# Design review: a minibinder against a YadA C-terminal domain-containing protein

The surface under review belongs to a YadA C-terminal domain-containing protein from an unclassified Aliivibrio. It is formed mostly by β-strands, where small glycines and alanines lie among valines, leucines, aromatic rings and a few polar residues.

Target sequence, possibly a single domain of the protein: HIALSANQNTVNNADLISSNSDAVDKNTADIQQNTNDIKDLRSDFKEMGKRVDGTAAMGMATSSLFQPYGIGKANVTVGLGNYNGANAVAFGSGIRIDEHVALRANVAYVDSTNDTGFGVGASYEW

Starting binder, a helical design of 71 residues: SKELEKAFKMFASFIVEVIGEEGAKEILEAMETHAKIMLKVLKENGSESSKKLQKLVKKMLKEVKKAIKEL

Predicted structure:
């Protein structure tokens, strides 16, 4: 009886060791996956920061464009922007159709992210 | 890039709708000339900042030339 009980305890312990080993393997794999996911998130966050800086630079570039002043006149205009080391360029054109109506459009580009923008505007004066 | 090309197509299309194809060509050609002048001024400066801006202006100039050709 004592010998049979000791043998059964040895088998039970081996099963528990095997189950614990499997759990450790799974936890190790999960930790590795979490580590890789954290690395990916950090990379994504860095890229988002670059995109925010580029978008701000694009805003600076587009806000530096001029509209035409003369009635019946059209223009072309170029703007350059910088924000936190990101650079952008914008090209624009507009027309002052008459004493009331003006129209304008622009395109913009950020080299660091290859982001682009297009905008149009209209003005009515009375 | 493909996104920049799309943006220039939208820009050119808008100008065509407002002043017609002949007027749009005149605007784009003026834009090309203005970009070339800007690039010349930047090249004369020679600074590191100027070189980065030259790259941007060259990229936009390429798209302007393409837009003129497609009219």
């Amino acid at each position: 009886h004592i010998a049979l009980s000791a043998n059964q305890n040895t088998v039970n312990n081996a099963d528990l060791i095997s189950s614990n080993s499997d759990a450790v393997d799974k936890n190790t794999a999960d930790i590795q996956q979490n580590t890789n996911d954290i690395k990916d998130l950090r990379s994504d966050f860095k890229e988002m920061g670059k995109r925010v800086d580029g978008t701000a630079a694009m805003g600076m570039a587009t806000s530096s464009l001029f509209q035409p002043y003369g009635i019946g006149k059209a223009n072309v205009t170029v703007g350059l922007g910088n924000y936190n080391g990101a650079n952008a360029v914008a090209f624009g054109s507009g027309i002052r159709i008459d004493e009331h109506v003006a129209l304008r459009a622009n395109v913009a580009y950020v080299d660091s992210t290859n982001d682009t923008g297009f905008g149009v505007g209209a003005s009515y004066e009375w | 890039s493909k996104e920049l090309e799309k943006a220039f197509k939208m820009f050119a299309s808008f100008i065509v709708e407002v002043i017609g194809e002949e007027g749009a060509k005149e605007i784009l050609e003026a834009m090309e000339t203005h970009a070339k002048i800007m690039l010349k001024v930047l090249k004369e400066n020679g600074s590191e900042s100027s070189k980065k801006l030259q790259k941007l202006v060259k990229k936009m100039l390429k798209e302007v030339k393409k837009a003129i050709k497609e009219l």

The structures and the effect of every change are computed, not measured. Each step alters the best design so far and is compared with it. The starting binder cannot be placed on the target with confidence.

## Helix 2 and its neighbours

Step 1. Following p.His34Glu + p.Met38Arg + p.Val57Ile, the target is predicted to be bound better than by the starting design. The binder now takes a defined position, with its Glu34, on helix 2, just reaching target Val78. Neither Arg38 on the same helix nor Ile57 on helix 3 holds a consistent contact. These sparse contacts do not explain the gain, and no single change can be credited. All three are carried forward.

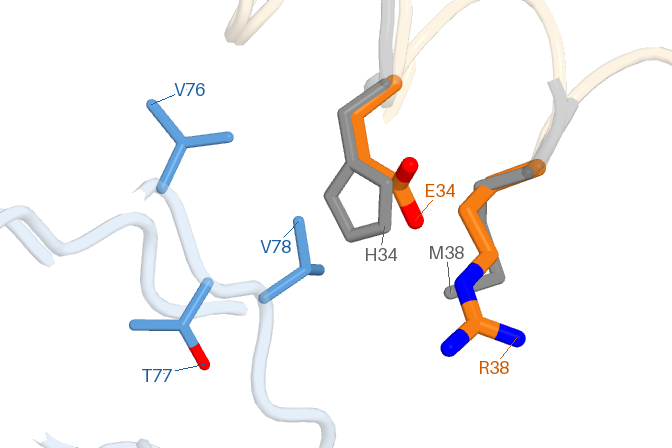
Binder changes p.His34Glu + p.Met38Arg beside target Val76, Thr77 and Val78, with old side chains in gray, new ones in orange and target residues in blue. The close-ups each come from a single predicted structure, whose polar contacts are dashed; only those that persist from model to model count as bonds in the text.

Step 2. The combination p.Ile27Gln + p.Met31Phe + p.Ala35Phe makes the design a worse predicted binder. Beforehand, these helix 2 residues share a patch: Ile27 grazes target Ala74, Val76 and Ser93, Met31 rests on Val76, Phe91 and Gly92, and Ala35 meets Phe91. Afterwards the binder has no reliable placement. Crowding by the new rings or the added polarity could be responsible, and the changes are dropped.

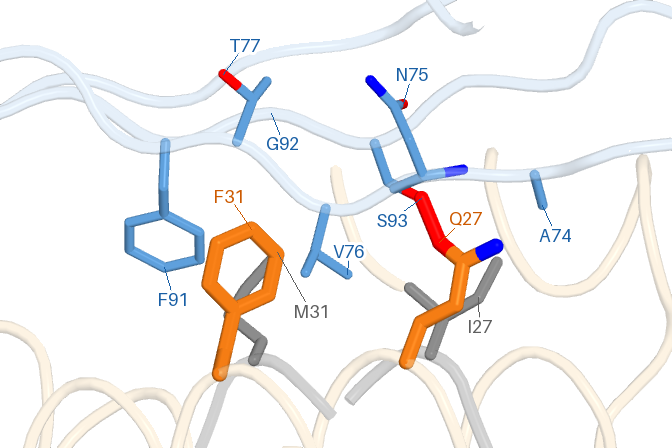
Binder changes p.Ile27Gln + p.Met31Phe with target residues including Ala74, Val76, Phe91 and Ser93.

## Around target Phe118, Val76 and Ala105

Step 3. The computed verdict on p.Met10Gln is essentially unchanged binding. On binder helix 1, glutamine lies against target Phe118 as methionine does. Both are flexible and similar in length, which suggests that this contact can accept a polar tip. The best design so far keeps Met10.

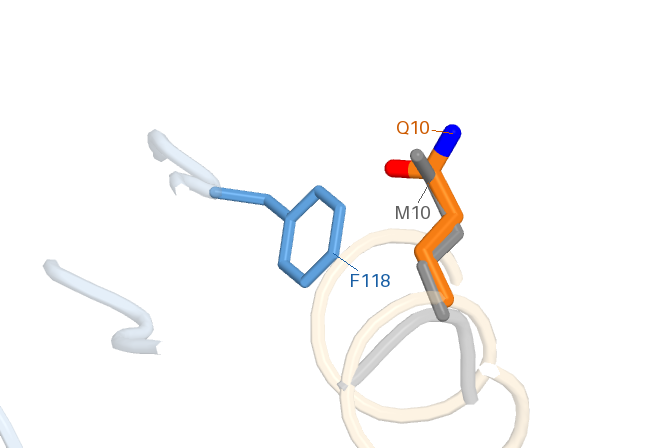
Binder change p.Met10Gln next to target Phe118.

Step 4. Following p.Met31Trp, the target is expected to be bound worse than by the best design so far. Binder Met31 fits against target Val76, Phe91 and Gly92, whereas the tryptophan variant cannot be positioned with confidence. A flexible chain can probably settle into the space over a glycine in a way that a rigid double ring cannot. Met31 stays.

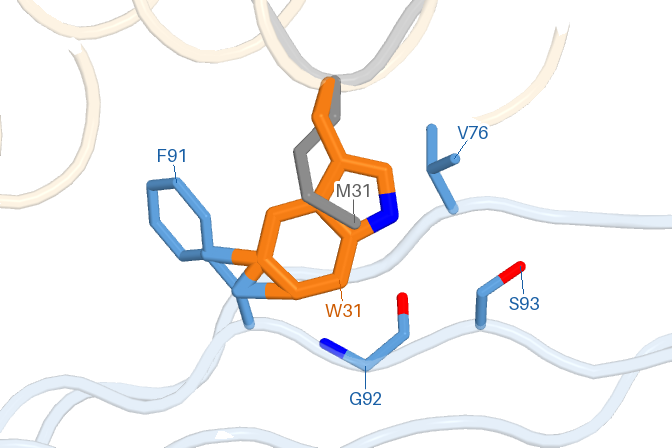
Binder change p.Met31Trp with target Val76, Phe91, Gly92 and Ser93.

Step 5. The change p.Ile27Lys makes predicted binding far worse. Binder Ile27 only skims target Ala74, Val76 and Ser93, yet with lysine there the arrangement of the complex becomes uncertain. A charge may be costly beside this largely nonpolar patch, or isoleucine may help hold the binder's own helices together. Ile27 is retained, a reminder that a light contact need not mark a freely changeable position.

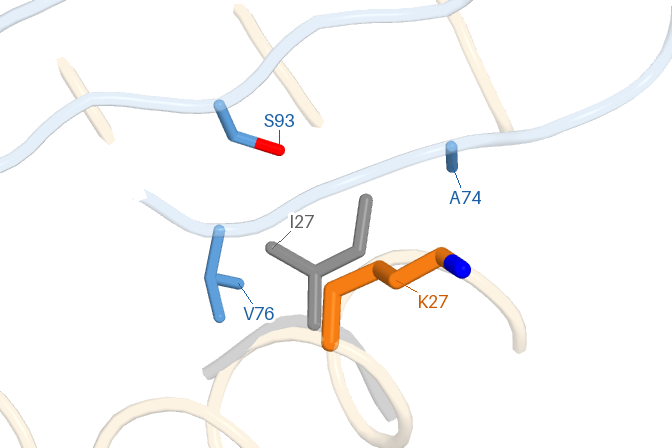
Binder change p.Ile27Lys, laid onto the earlier design's pose, near target Ala74, Val76 and Ser93.

Step 6. The verdict on p.Phe11Gln is greatly reduced binding in the prediction. Binder Phe11, on helix 1, sits against target Ala105, Asn106 and Phe118, and the glutamine variant has no dependable placement. The likely cost is the loss of a broad, flat ring that covers the strands, something a flexible amide would replace poorly. Phe11 stays.

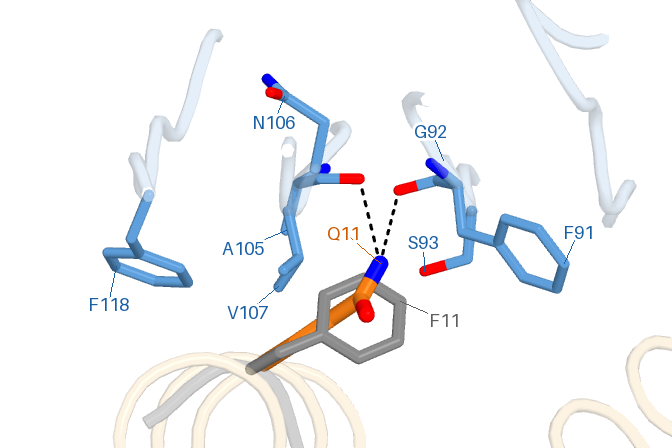
Binder change p.Phe11Gln among target residues including Ala105, Asn106 and Phe118.

Step 7. Following p.Glu3Val + p.Phe11Tyr + p.Ala35Glu, the target is predicted to be bound far worse. In the best design so far, binder Glu3 brushes target Thr116, Phe11 covers the Ala105 patch, and Ala35 meets target Phe91. The variant cannot be placed reliably. Burying either the tyrosine hydroxyl or the glutamate charge could be unfavorable, but the changes are not tested separately, and none is kept.

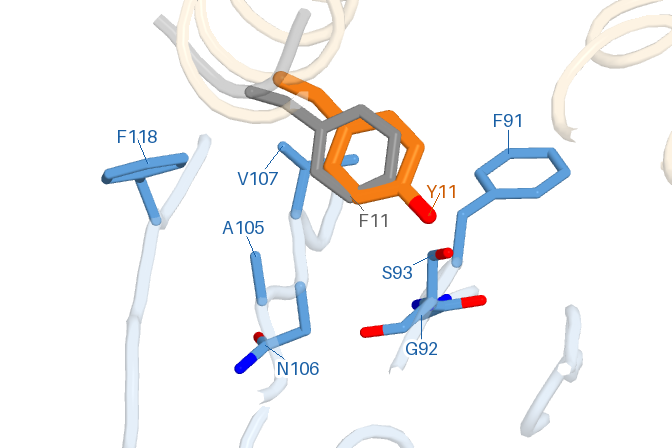
Binder change p.Phe11Tyr with target residues including Phe91, Ala105 and Phe118.

## From target Leu80 across to Tyr109

Step 8. The change p.Leu53Gln makes the design a far better predicted binder. On helix 3, both the old leucine and the new glutamine lie against target Leu80, so the contacts alone do not explain so large a gain. One possibility is that a partly exposed position suits a side chain that packs with its stem and leaves a polar end free. Gln53 is carried forward.

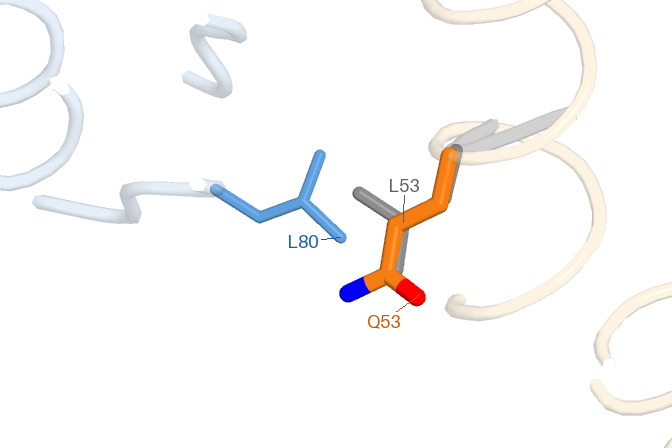
Binder change p.Leu53Gln beside target Leu80.

Step 9. The predicted verdict on p.Lys59Phe is reduced binding. Either side chain reaches from helix 3 to target Tyr109, and the variant also brings binder Arg38 against target Val78, so no lost contact accounts for the result. Lysine may be better suited because it can lay its carbon chain along the ring while keeping its charge in water. Lys59 remains.

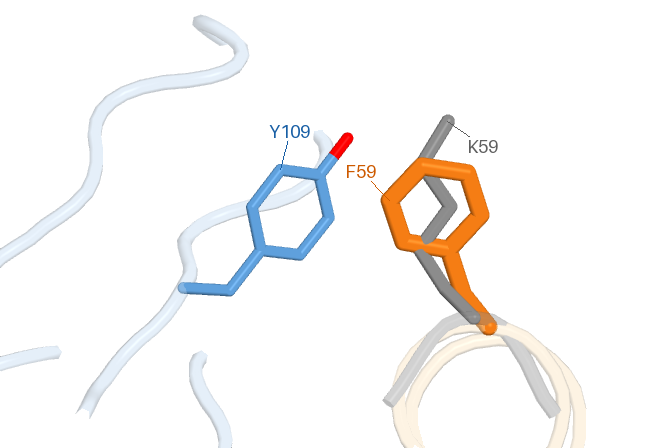
Binder change p.Lys59Phe beside target Tyr109.

Step 10. Following p.Phe11Ile + p.Ala30Val + p.Ala35Glu, the target is expected to be bound far worse. Binder Phe11 by now spans target Gly92, Ser93, Ala105, Asn106, Val107 and Phe118, while binder Ala30 and Ala35 sit on Val76 and Phe91 respectively. The variant loses any trustworthy placement. It removes a ring and enlarges two small contact residues at once. Glu35 also appears in step 7, which makes it suspect, though it is never isolated. All three changes are dropped.

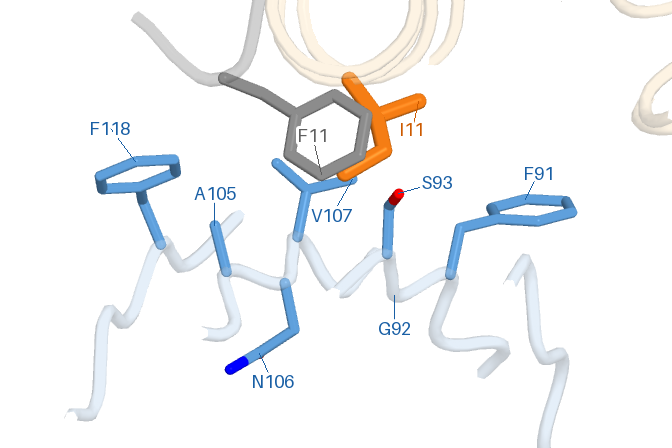
Binder change p.Phe11Ile with target residues including Ser93, Ala105, Val107 and Phe118.

Step 11. The change p.Met60Ile makes modelled binding far worse. From helix 3, Met60 reaches target Val89, Phe91 and Val107, and the shorter isoleucine misses Val107. Binder Met31 also loses target Gly92, and binder Val64 loses Phe91. A new salt bridge from binder Lys59 to target Asp111 does not make up the difference. Methionine's reach appears important in this hydrophobic centre, and Met60 is kept.

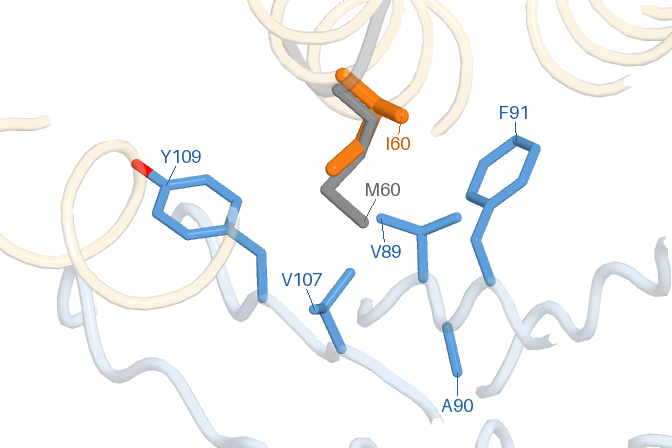
Binder change p.Met60Ile with target residues including Val89, Phe91 and Val107.

## The region around target Asn87

Step 12. The computed verdict on p.Leu56Ile is improved binding. This helix 3 position touches target Asn87, Ala88, Val89, Tyr109 and Asp111 with either side chain, and the differences arise elsewhere. Binder Ala7 gains target Val107, Phe8 gains Phe91, and Ser49 forms a hydrogen bond to Asn87, while binder Leu4 and Phe11 lose Thr116 and Gly92 respectively. Branching closer to the backbone may subtly reseat the whole binder. Ile56 is carried forward.

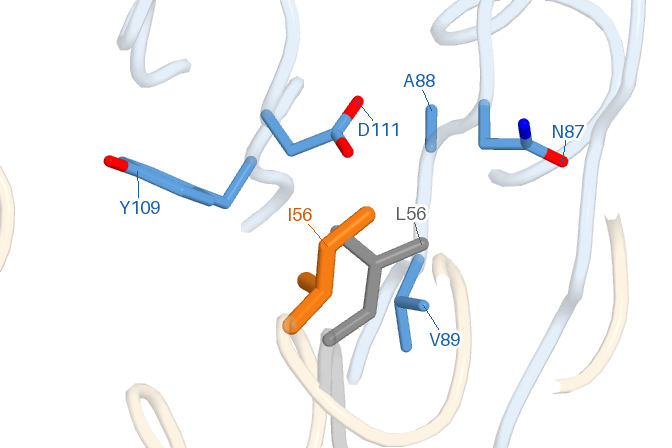
Binder change p.Leu56Ile among target Asn87, Ala88, Val89, Tyr109 and Asp111.

Step 13. Following p.Ser1Asp + p.Ala7Gly + p.Gln53Leu, the target is predicted to be bound about as well as by the best design so far. Binder Gln53 at this stage lies against target Leu80 and Asn87 and hydrogen-bonds to the latter, whereas leucine only grazes that area. Binder Gly7 meets target Val107 more lightly than alanine does, and Ile57 loses Phe91. In return, binder Asp1 turns a faint contact with target Tyr109 into a hydrogen bond, and Leu4 gains a backbone hydrogen bond to Thr116. These gains may offset the reversal of step 8. The changes are not adopted.

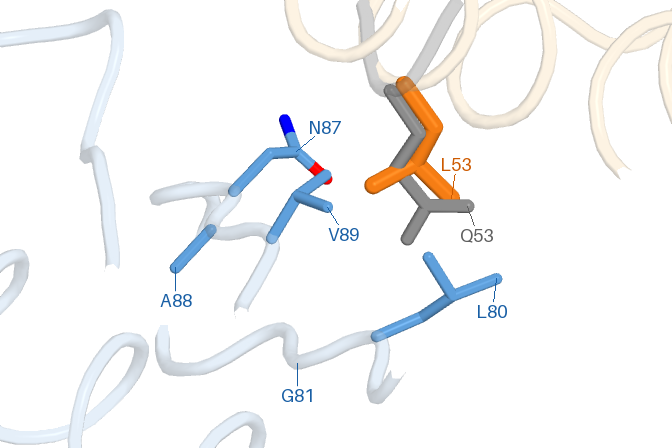
Binder change p.Gln53Leu near target Leu80, Gly81, Asn87, Ala88 and Val89.

Step 14. The combination p.Met31Ile + p.Ser50Ala + p.Gln53Leu makes predicted binding far worse. Binder Ile31 keeps target Val76 and Phe91 but misses Gly92, and Leu53 keeps Leu80 but gives up Asn87. Binder position 50 has no lasting contact either way. Elsewhere, binder Ser49 loses its hydrogen bond to Asn87, Phe8 leaves Phe91, and Glu34 shifts from Val76 to Phe91. Weakening two regions together plausibly explains the drop, though the blame cannot be divided. Nothing is carried forward.

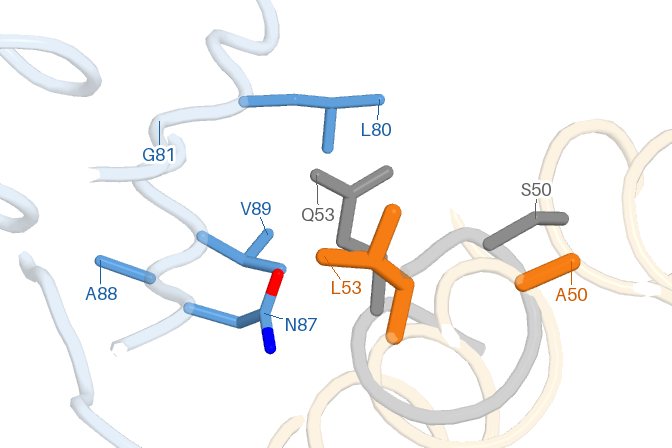
Binder changes p.Ser50Ala + p.Gln53Leu with target residues including Leu80, Asn87 and Val89.

## Helix 1 over target Ala105 and Phe118

Step 15. The predicted verdict on p.Phe14Leu is reduced binding. Binder Phe14 bridges target Ala105 and Val120, while leucine reaches only Val120. Hydrophobic character alone seems insufficient here, since the small alanine side chain does little to close the gap to a shorter partner. Phe14 stays.

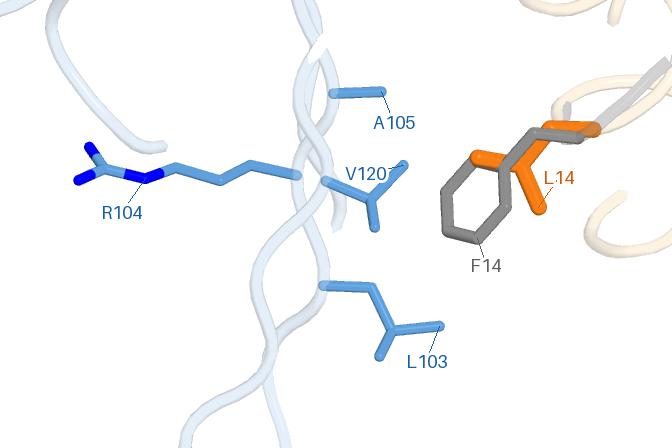
Binder change p.Phe14Leu with target Leu103, Arg104, Ala105 and Val120.

Step 16. Following p.Phe11His, the target is expected to be bound about as well as before. Histidine keeps the contacts with target Ala105, Val107 and Phe118, loses Asn106, and forms a hydrogen bond to Ser93. Set beside the glutamine of step 6, this suggests that a flat ring of suitable size matters more than strict hydrophobicity, at least when its polar atoms find a partner. The best design so far keeps Phe11.

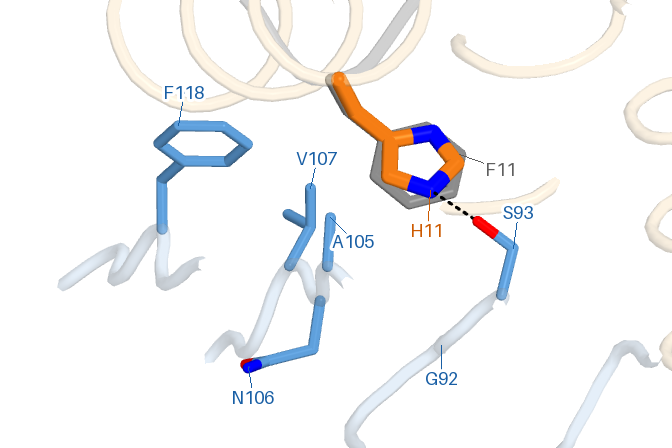
Binder change p.Phe11His with target residues including Ser93, Ala105, Val107 and Phe118.

Step 17. The change p.Met10Phe makes the design a worse predicted binder. Both side chains rest on target Phe118, so the contacts offer no explanation. Since glutamine is tolerated here in step 3, the position may prefer a slender, flexible chain to a rigid ring. Met10 remains.

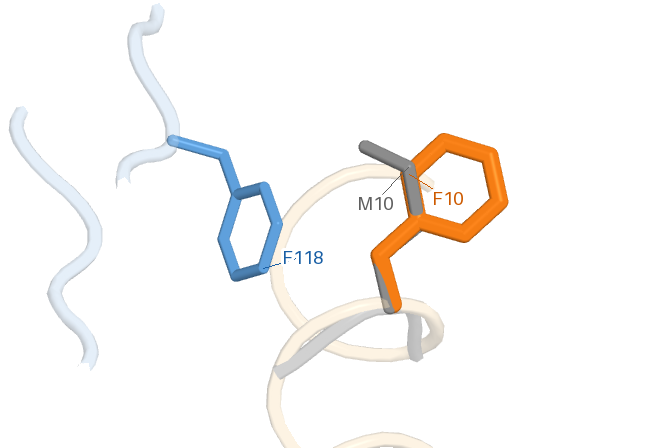
Binder change p.Met10Phe next to target Phe118.

## Helix 3 over target Val89 and Phe91

Step 18. The computed verdict on p.Ile57Leu is reduced binding. Binder Ile57 now lies against target Val89 and Phe91, and leucine retains only Phe91. Binder Ala7, Phe11 and Glu34 also lose target Val107, Ser93 and Val76 respectively, although Leu4 regains Thr116. As at neighbouring position 56, the location of a side chain's branch appears to affect how the whole binder sits. Ile57 is kept.

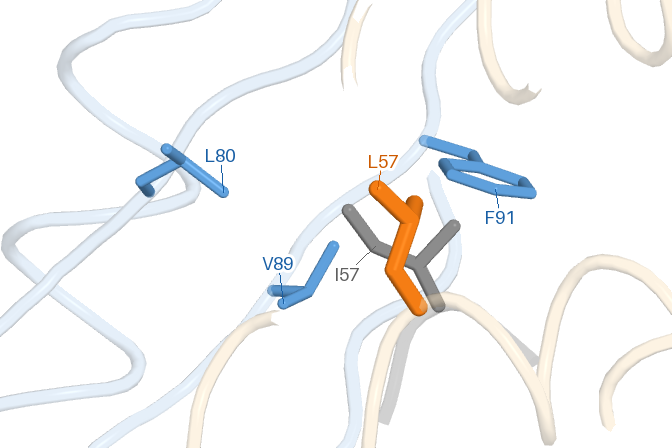
Binder change p.Ile57Leu with target Leu80, Val89 and Phe91.

## The whole interface

The best design overall is the one from step 12, carrying p.His34Glu + p.Met38Arg + p.Leu53Gln + p.Leu56Ile + p.Val57Ile. It is predicted to bind far better than the starting design, and its interface is modelled with confidence.

Final binder sequence: SKELEKAFKMFASFIVEVIGEEGAKEILEAMETEAKIRLKVLKENGSESSKKQQKIIKKMLKEVKKAIKEL

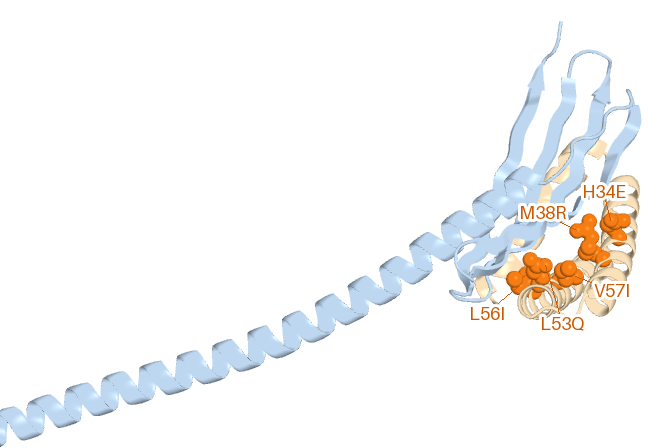
The whole final complex, with the target in pale blue, the binder in pale orange and side chains that differ from the start as orange spheres.

The predictions favor closely fitted hydrophobic coverage of target Val89, Phe91 and Val107. Long, flexible methionines suit binder positions 31 and 60, and isoleucine does better than leucine at both 56 and 57. On helix 1, the predictions favor rings over target Ala105: phenylalanine or histidine at position 11, and phenylalanine at 14. Position 10 accepts methionine or glutamine against target Phe118.

Around that centre, the predictions favor binder Gln53 by target Leu80, where in the final model it joins Ser49 in hydrogen bonding to target Asn87. They also favor keeping binder Lys59 along target Tyr109 and Ile27 near target Val76. Alanine is the cautious choice at binder positions 30 and 35, although larger residues there are tested only alongside other changes.

The changes to avoid, on these predictions, are bulky rings at binder positions 10, 31 and 59, lysine at 27, glutamine at 11, and shorter branched side chains at 14 and 60. On this surface, predicted binding appears to depend more on the reach and shape of each side chain than on added hydrophobic bulk.